# Shaping a nanobody against a bacterial VOC domain-containing protein

Let's begin with the surface our binder covers. The target is a bacterial VOC domain-containing protein, and the patch is built from loops and neighbouring pieces of helix and strand. It offers charged side chains, exposed backbone for hydrogen bonds, and some nonpolar surface around a proline.

Here is the target: MRNDIGLTHVALAAKNIDSSIDFYRRYANMHIMHERIDKEIDKRVVWLSDKTRPFVLVLVQSQNPTPILGPFAHLGVGCKDKAEVDQLCMQAKQEGILAKDATDSGYPVGYWAFIHDPDGHVLEVSYGQEIGLTVQNTEI

And here is the starting nanobody: EVQLVESGGGVVQPGGSLRLSCVASRITLSDSVVAWYRQTPGNQRDWLATIFISGLLNYADSVKGRFTVSRDNAKNTVYLQMNSLRPEDTALYYCRDLNNGYWGQGTLVTVSS

This is the structural model for those sequences.
């Protein structure tokens, strides 16, 4: 299916793109879809996706990766259950990158935590927000 | 071969201060997420503080307000400034390069009266 209409990406500045690729693979199940040295900005650009939808996280190399997302400007990814949220939190705690430990706020906020990527951008990992059903069922 | 070397440990009285250094070879610390840990015998290493690539800082509650991380890019060094030291801060202190998983050898801090 080829459909680039709508929300297709978010771009983040990253100083060490290889570190960021490793983080999003481990914490968000994202993999490289495209990479290049962009002709106009002469910087490495990488597209990451979990292949769940036609959406990519774009990483653009920057010597000074600002602004940093978070905590009230962040990306979020859904997990299959609370146990997966807990597993990612244990891993993030061991690595010293846990920003906010798992909290059960109930629907529609769900069971969620915040984790810092290598530049400090906030990633939310969560379960129980029911975003897919909400979008499907909401009329506009 | 990547090496991280901690230094600056020693014996200090309660309420005292120490500054630990983490110096790296063959990696640039300003391109890495660097964290400080400490370990007492028979226990896991406890996370204390992290400096992210952007310079963002994150601290464990147990040291917030007393410990400060900084980075000197010209010296390829990350520091841990420890103030208001308590006997429970006695431990072996490590730095870690989180991007590649490298650990230093540790530097011993002893806080005793």
């Amino acid at each position: 299916m080829r459909n680039d209409i709508g929300l297709t990406h978010v771009a983040l500045a990253a100083k060490n793109i290889d570190s960021s690729i490793d983080f999003y693979r481990r914490y968000a199940n994202m993999h490289i879809m495209h990479e290049r040295i962009d002709k106009e900005i002469d910087k490495r650009v990488v597209w990451l996706s979990d292949k769940t939808r036609p959406f990519v996280l774009v990483l653009v190399q920057s010597q000074n990766p600002t602004p940093i997302l978070g905590p009230f400007a962040h990306l979020g990814v859904g997990c299959k259950d609370k146990a997966e949220v807990d597993q990612l939190c244990m891993q993030a705690k061991q690595e010293g990158i846990l920003a906010k430990d798992a909290t059960d706020s109930g629907y529609p906020v769900g069971y969620w935590a915040f984790i810092h990527d290598p530049d400090g951008h906030v990633l939310e990992v969560s379960y129980g927000q029911e975003i897919g059903l909400t979008v499907q069922n909401t009329e506009i | 071969e990547v090496q991280l070397v901690e230094s600056g440990g020693g014996v200090v009285q309660p309420g005292g201060s120490l500054r630990l250094s983490c110096v790296a070879s063959r990696i640039t610390l300003s391109d890495s997420v660097v964290a400080w840990y400490r370990q007492t015998p028979g226990n896991q290493r406890d996370w204390l503080a992290t400096i992210f690539i952007s310079g963002l800082l994150n601290y464990a509650d147990s040291v917030k307000g007393r410990f400060t991380v900084s980075r000197d890019n010209a010296k390829n060094t990350v520091y841990l400034q420890m103030n208001s030291l308590r006997p429970e801060d006695t431990a072996l202190y490590y730095c870690r390069d989180l991007n590649n998983g490298y650990w230093g050898q540790g530097t011993l801090v002893t806080v005793s009266s």

Every structure and outcome we discuss is computed, and none comes from a binding measurement. Residues are numbered sequentially along each chain, not by an antibody scheme. Each variant is made from the best design so far and compared with it, and CDR1, CDR2 and CDR3 are the nanobody's binding loops.

Variant 1. We start with Phe52Trp and Asn99Leu. The binder's Phe52, in CDR2, lies against the target's Ile97, His116, Asp117, Pro118 and Gly120, while Asn99, in CDR3, hydrogen-bonds to target Ser19. With these substitutions in place, the binder is predicted to bind far worse. No reliable bound arrangement emerges. Tryptophan may be too large for the phenylalanine's site, but we cannot separate the two changes.

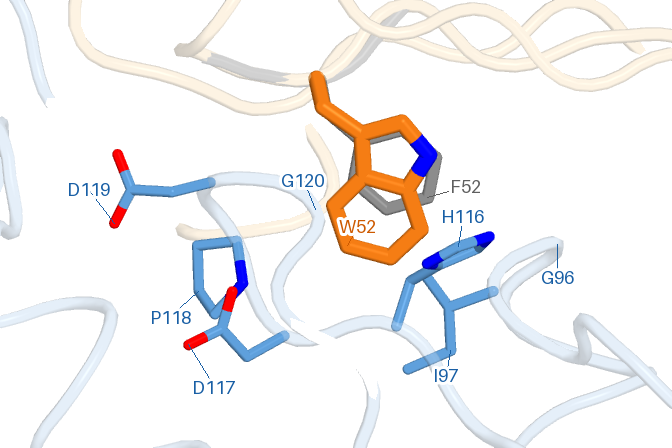
Phe52Trp, overlaid on the earlier pose, with the old side chain gray, the new one orange, and target residues including Ile97, His116 and Pro118 blue. Here and below, any dashes link polar atoms that lie close in one sampled model; the text follows the consensus of the predictions, so the two can differ.

Variant 2. Next come Asp31Tyr and Asn99Thr. Asp31, in CDR1, forms a salt bridge with target Lys15 and a backbone hydrogen bond to target Asn16; Asn99 bonds to target Ser19. The prediction is a large regression from the best design so far. The binder's placement becomes uncertain, and losing the negative charge beside Lys15 is a plausible contributor.

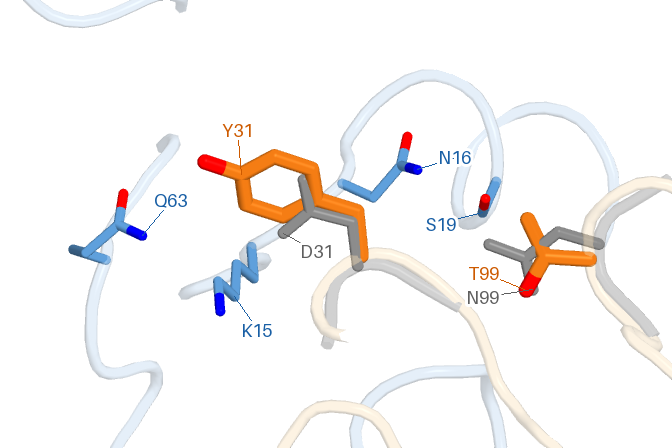
Asn99Thr and Asp31Tyr, overlaid on the earlier pose, near target Lys15, Asn16 and Ser19.

Variant 3. Now take Phe52Ala and Ile53Gln, neighbours in CDR2. Phe52 covers the target's Pro118 region, and Ile53 rests on target Lys15 and Pro118, bonding backbone to backbone with the latter. The pair sharply decreases predicted affinity. We have no trustworthy complex to inspect, but both substitutions remove nonpolar surface that probably helps cover the proline.

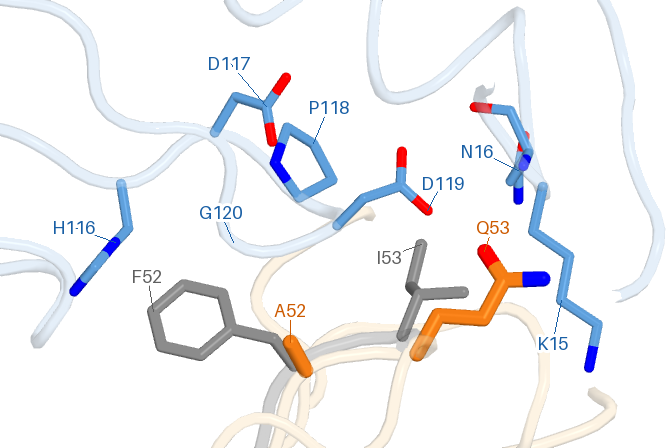
Phe52Ala and Ile53Gln, overlaid on the earlier pose, near target Lys15, His116 and Pro118.

Variant 4. Asp31Ile and Ile53Met both alter residues that meet target Lys15, one through charge and the other through packing. Under this variant, interaction with the target is expected to be disfavoured. The new contacts are unclear, although isoleucine cannot supply the salt bridge, which may explain part of the loss.

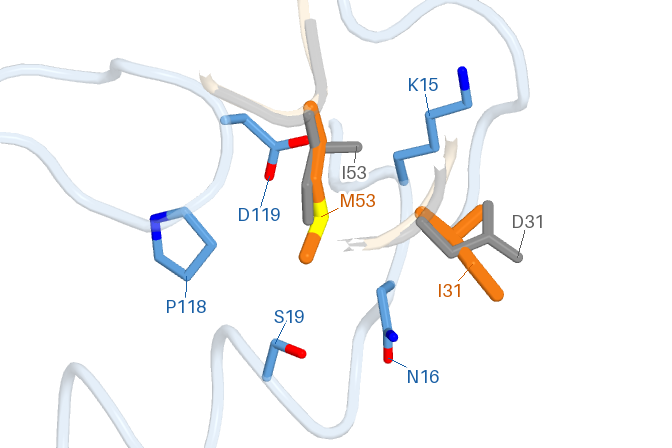
Ile53Met and Asp31Ile beside target Lys15, Asn16 and Pro118.

Variant 5. Here we have Ser54Tyr and Asn99Asp. Ser54, in CDR2, sits against target Ile68 and Asp119 and hydrogen-bonds to the latter's backbone; Asn99 reaches target Ser19. This variant is predicted to perform far worse than the best design so far. Its position on the target is unresolved. Tyrosine probably cannot reproduce serine's short reach to the backbone, though the added charge could also matter.

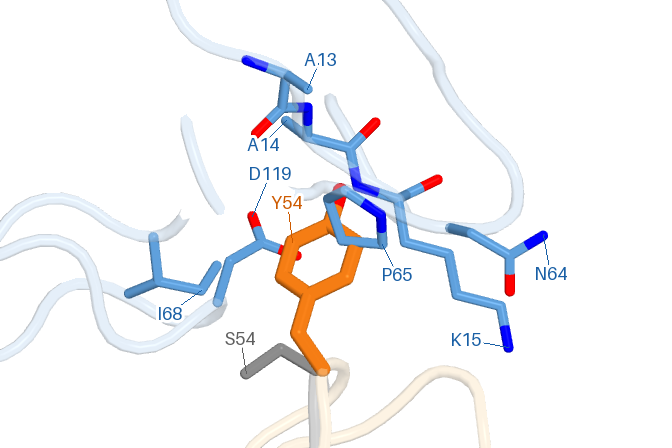
Ser54Tyr, overlaid on the earlier pose, near target Pro65, Ile68 and Asp119.

Variant 6. Asp31Ile returns, now with Leu56Phe. Asp31 pairs with target Lys15, and Leu56, in CDR2, leans on target His116 and Gly120. With both in place, the binder is modelled to bind worse. There is no dependable pose, and although the missing salt bridge is again a suspect, the bulkier phenylalanine may share responsibility.

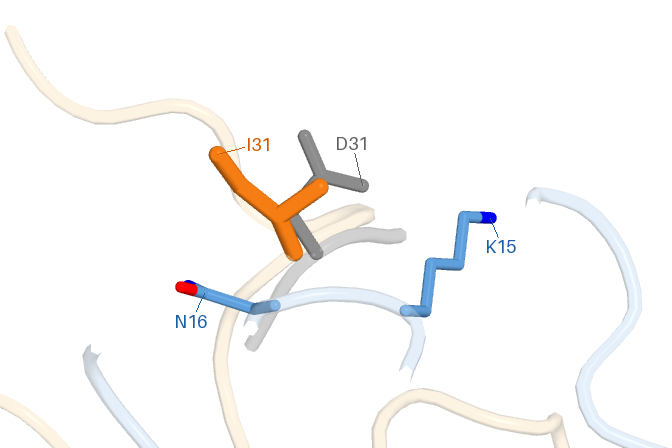
Asp31Ile beside target Lys15 and Asn16.

Variant 7. Val33Ile is a single substitution in CDR1, where the valine rests against target Pro118. The computed result is a large step back from the best design so far. The binder no longer settles into a clear position, which suggests there is little room here for even one extra carbon.

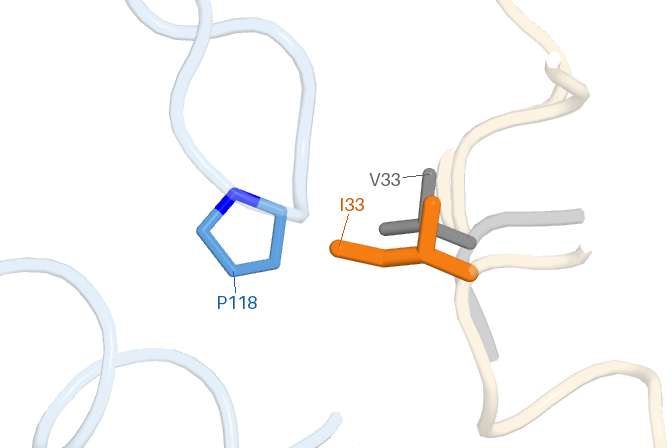
Val33Ile beside target Pro118.

Variant 8. Next door, Ser32Tyr replaces a CDR1 serine that makes no consistent contact with the target. This change increases predicted affinity, and we carry it forward. The tyrosine only grazes target Asn16 and Ser19, while the binder's Phe52 loses contact with target Asp117. These contacts do not explain the gain; perhaps the ring steadies its own loop.

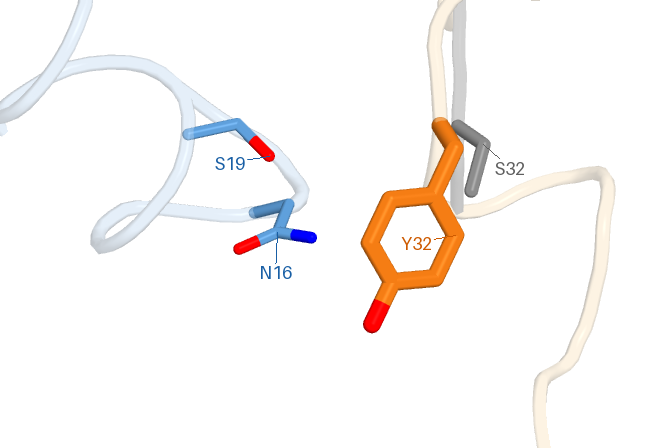
Ser32Tyr beside target Asn16 and Ser19.

Variant 9. Val33Ala shortens the valine that meets target Pro118. Interaction is predicted to be strongly disfavoured. Alanine hardly reaches the proline, and since isoleucine also fares badly, we can infer that this position needs something very close to valine's size and shape.

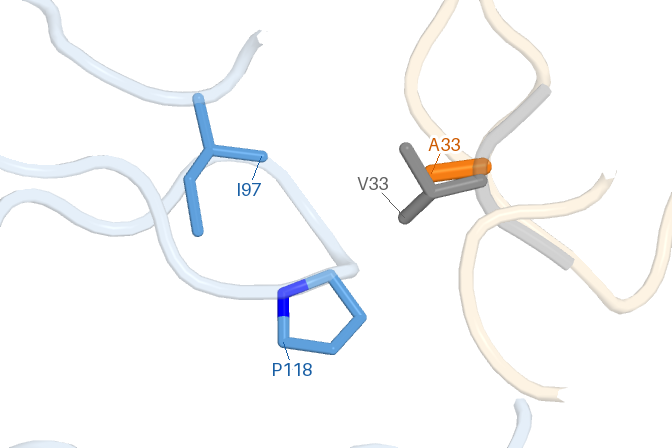
Val33Ala beside target Ile97 and Pro118.

Variant 10. Consider Ile53Thr with Leu98His. Ile53 contacts target Lys15 and Pro118, and the binder's Leu98, in CDR3, lies against target Glu95. This variant is expected to perform better than the best design so far, and both substitutions stay. Thr53 gives up packing against Pro118 but keeps the Lys15 contact and the backbone bond, and adds hydrogen bonds to target Asp119 and the Pro118 backbone. His98 stays against Glu95 and bonds to its backbone, while Phe52 picks up target Asp117 and Asp119. Both new side chains seem to satisfy polar groups that hydrocarbon cannot, so neither gets sole credit.

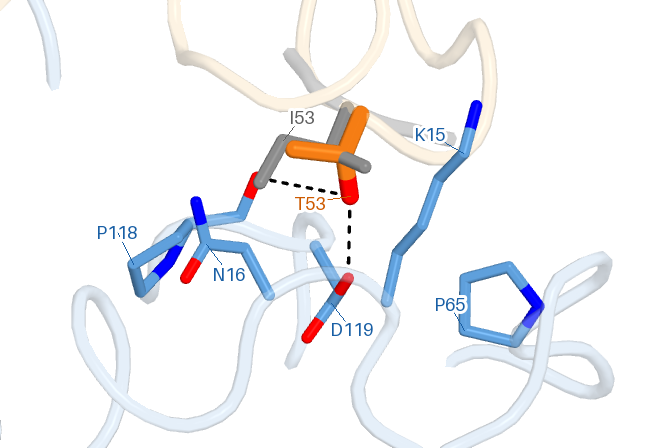
Ile53Thr beside target Lys15, Pro118 and Asp119.

Variant 11. Now we have Asn58Thr and Asn99Pro. Asn58, in CDR2, hydrogen-bonds to the backbone of the target's Leu98, while Asn99 by now has no lasting target contact. With this pair in place, the binder is predicted to bind better, and we keep both. Thr58 just brushes target Gly96 and His116, and Pro99 skims target Asp22 and Arg26. The Asn58 bond is gone, as is Phe52's contact with target Asp117. The contacts leave the improvement unexplained, though proline might usefully stiffen CDR3.

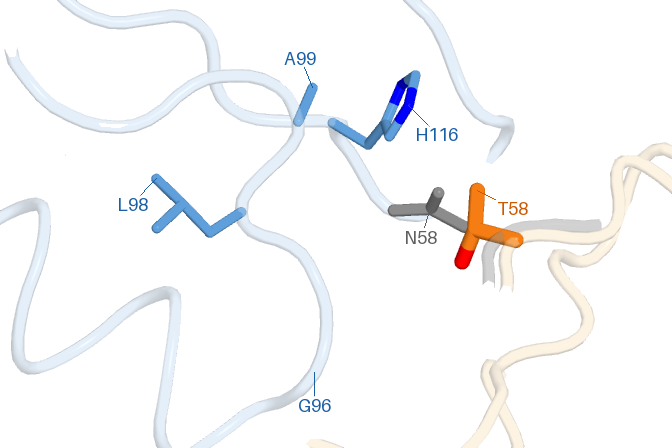
Asn58Thr beside target Gly96, Leu98 and His116.

Variant 12. Thr50Ser and Phe52Gln both lie in CDR2. Thr50 hydrogen-bonds to the backbone of target Gly96, and Phe52 spans target Ile97, His116, Pro118, Asp119 and Gly120. The prediction is a steep regression from the best design so far. No convincing complex appears. Serine retains a hydroxyl, so the lost aromatic ring is the likelier cause, although it is not tested alone.

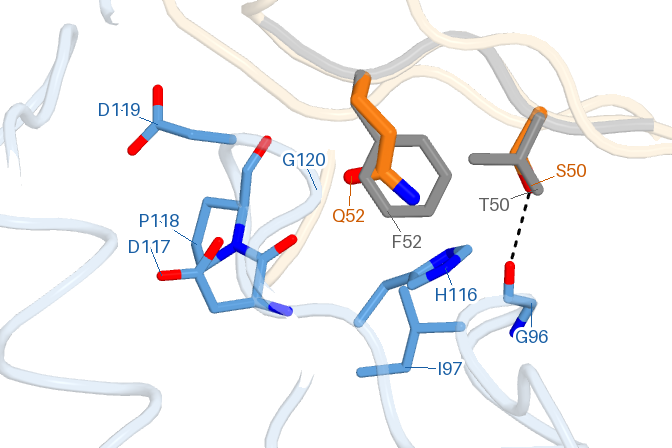
Phe52Gln and Thr50Ser beside target Gly96, Ile97, His116 and Pro118.

Variant 13. Asp31His comes with Thr53Phe. Asp31 holds the salt bridge to target Lys15, and Thr53 bonds to target Pro118 and Asp119. Together they greatly decrease computed affinity. His31 merely rests on Lys15, and the binder's Ser30 loses its side-chain bond to that lysine. Phe53 keeps the backbone bond and spreads across target Lys15, Asn16, Ser19, Pro118 and Asp119. Broader contact apparently does not repay the lost polar interactions.

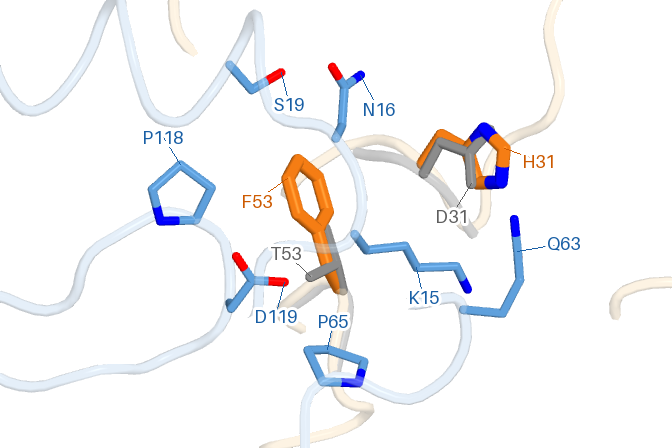
Thr53Phe and Asp31His beside target Lys15, Asn16, Pro118 and Asp119.

Variant 14. Thr53Trp and His98Lys replace residues that hydrogen-bond to the target, the first at Pro118 and Asp119, the second at the Glu95 backbone. Interaction is expected to be heavily disfavoured. The binder cannot be placed with confidence. Lysine near a glutamate sounds attractive, but tryptophan's bulk or the loss of those bonds may outweigh any benefit.

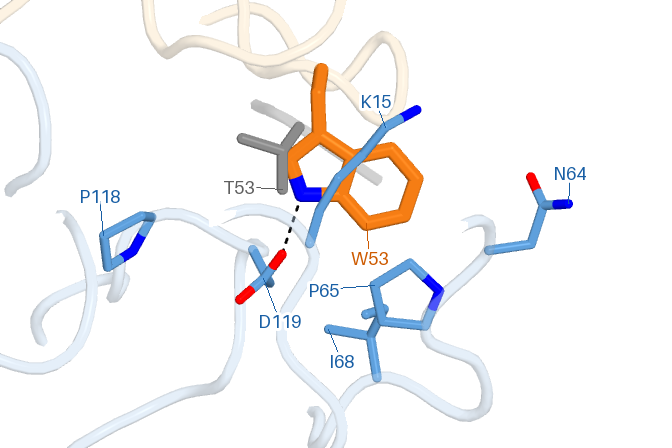
Thr53Trp beside target Lys15, Pro65, Pro118 and Asp119.

Variant 15. Take Tyr32Ala with Leu56Thr. Tyr32 lightly touches target Asn16 and Ser19, and Leu56 covers target His116 and Gly120. This variant is predicted to perform far worse than the best design so far. Ala32 makes no regular contact, Thr56 only grazes target Asp119, and Ser30 loses its side-chain bond to target Lys15. Removing the helpful tyrosine and losing leucine's packing may both contribute.

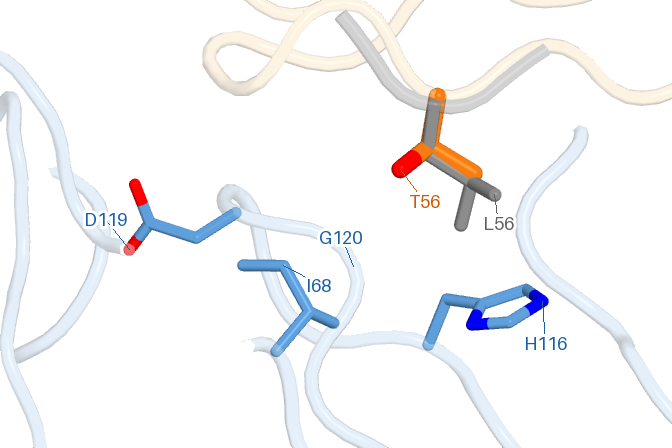
Leu56Thr beside target His116, Asp119 and Gly120.

The best design overall is therefore variant 11, carrying Ser32Tyr, Ile53Thr, Asn58Thr, Leu98His and Asn99Pro. It is predicted to bind far better than the starting nanobody, and its interface is modelled with confidence.

Here is its sequence: EVQLVESGGGVVQPGGSLRLSCVASRITLSDYVVAWYRQTPGNQRDWLATIFTSGLLTYADSVKGRFTVSRDNAKNTVYLQMNSLRPEDTALYYCRDHPNGYWGQGTLVTVSS

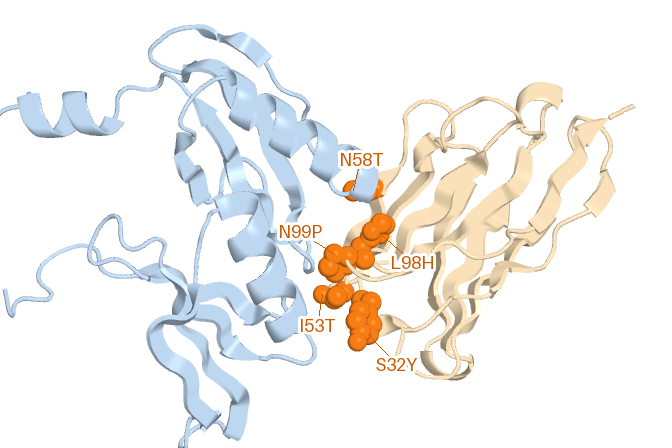
The whole final complex, with the target pale blue, the binder pale orange, and side chains that differ from the start as orange spheres.

So what does this target want? Around its Pro118, the predictions favour closely fitted nonpolar side chains from the binder: valine at 33, phenylalanine at 52 and leucine at 56. Beside these, they favour polar partners: Ser30 and a negative Asp31 for target Lys15, small hydroxyl side chains at 53 and 54 for target Pro118 and Asp119, and histidine at 98 for the backbone of target Glu95. The binder's Tyr37, Trp47 and Thr50 complete the interface at target Gln94 and Gly96. At the edge, Tyr32 and the pair of Thr58 and Pro99 are favoured despite making little contact.

The predictions argue against resizing Val33, replacing Phe52, removing the charge at 31, or putting large rings at 53 and 54. Only positions 32 and 33 are changed on their own, so the other preferences are inferences from paired substitutions and modelled contacts.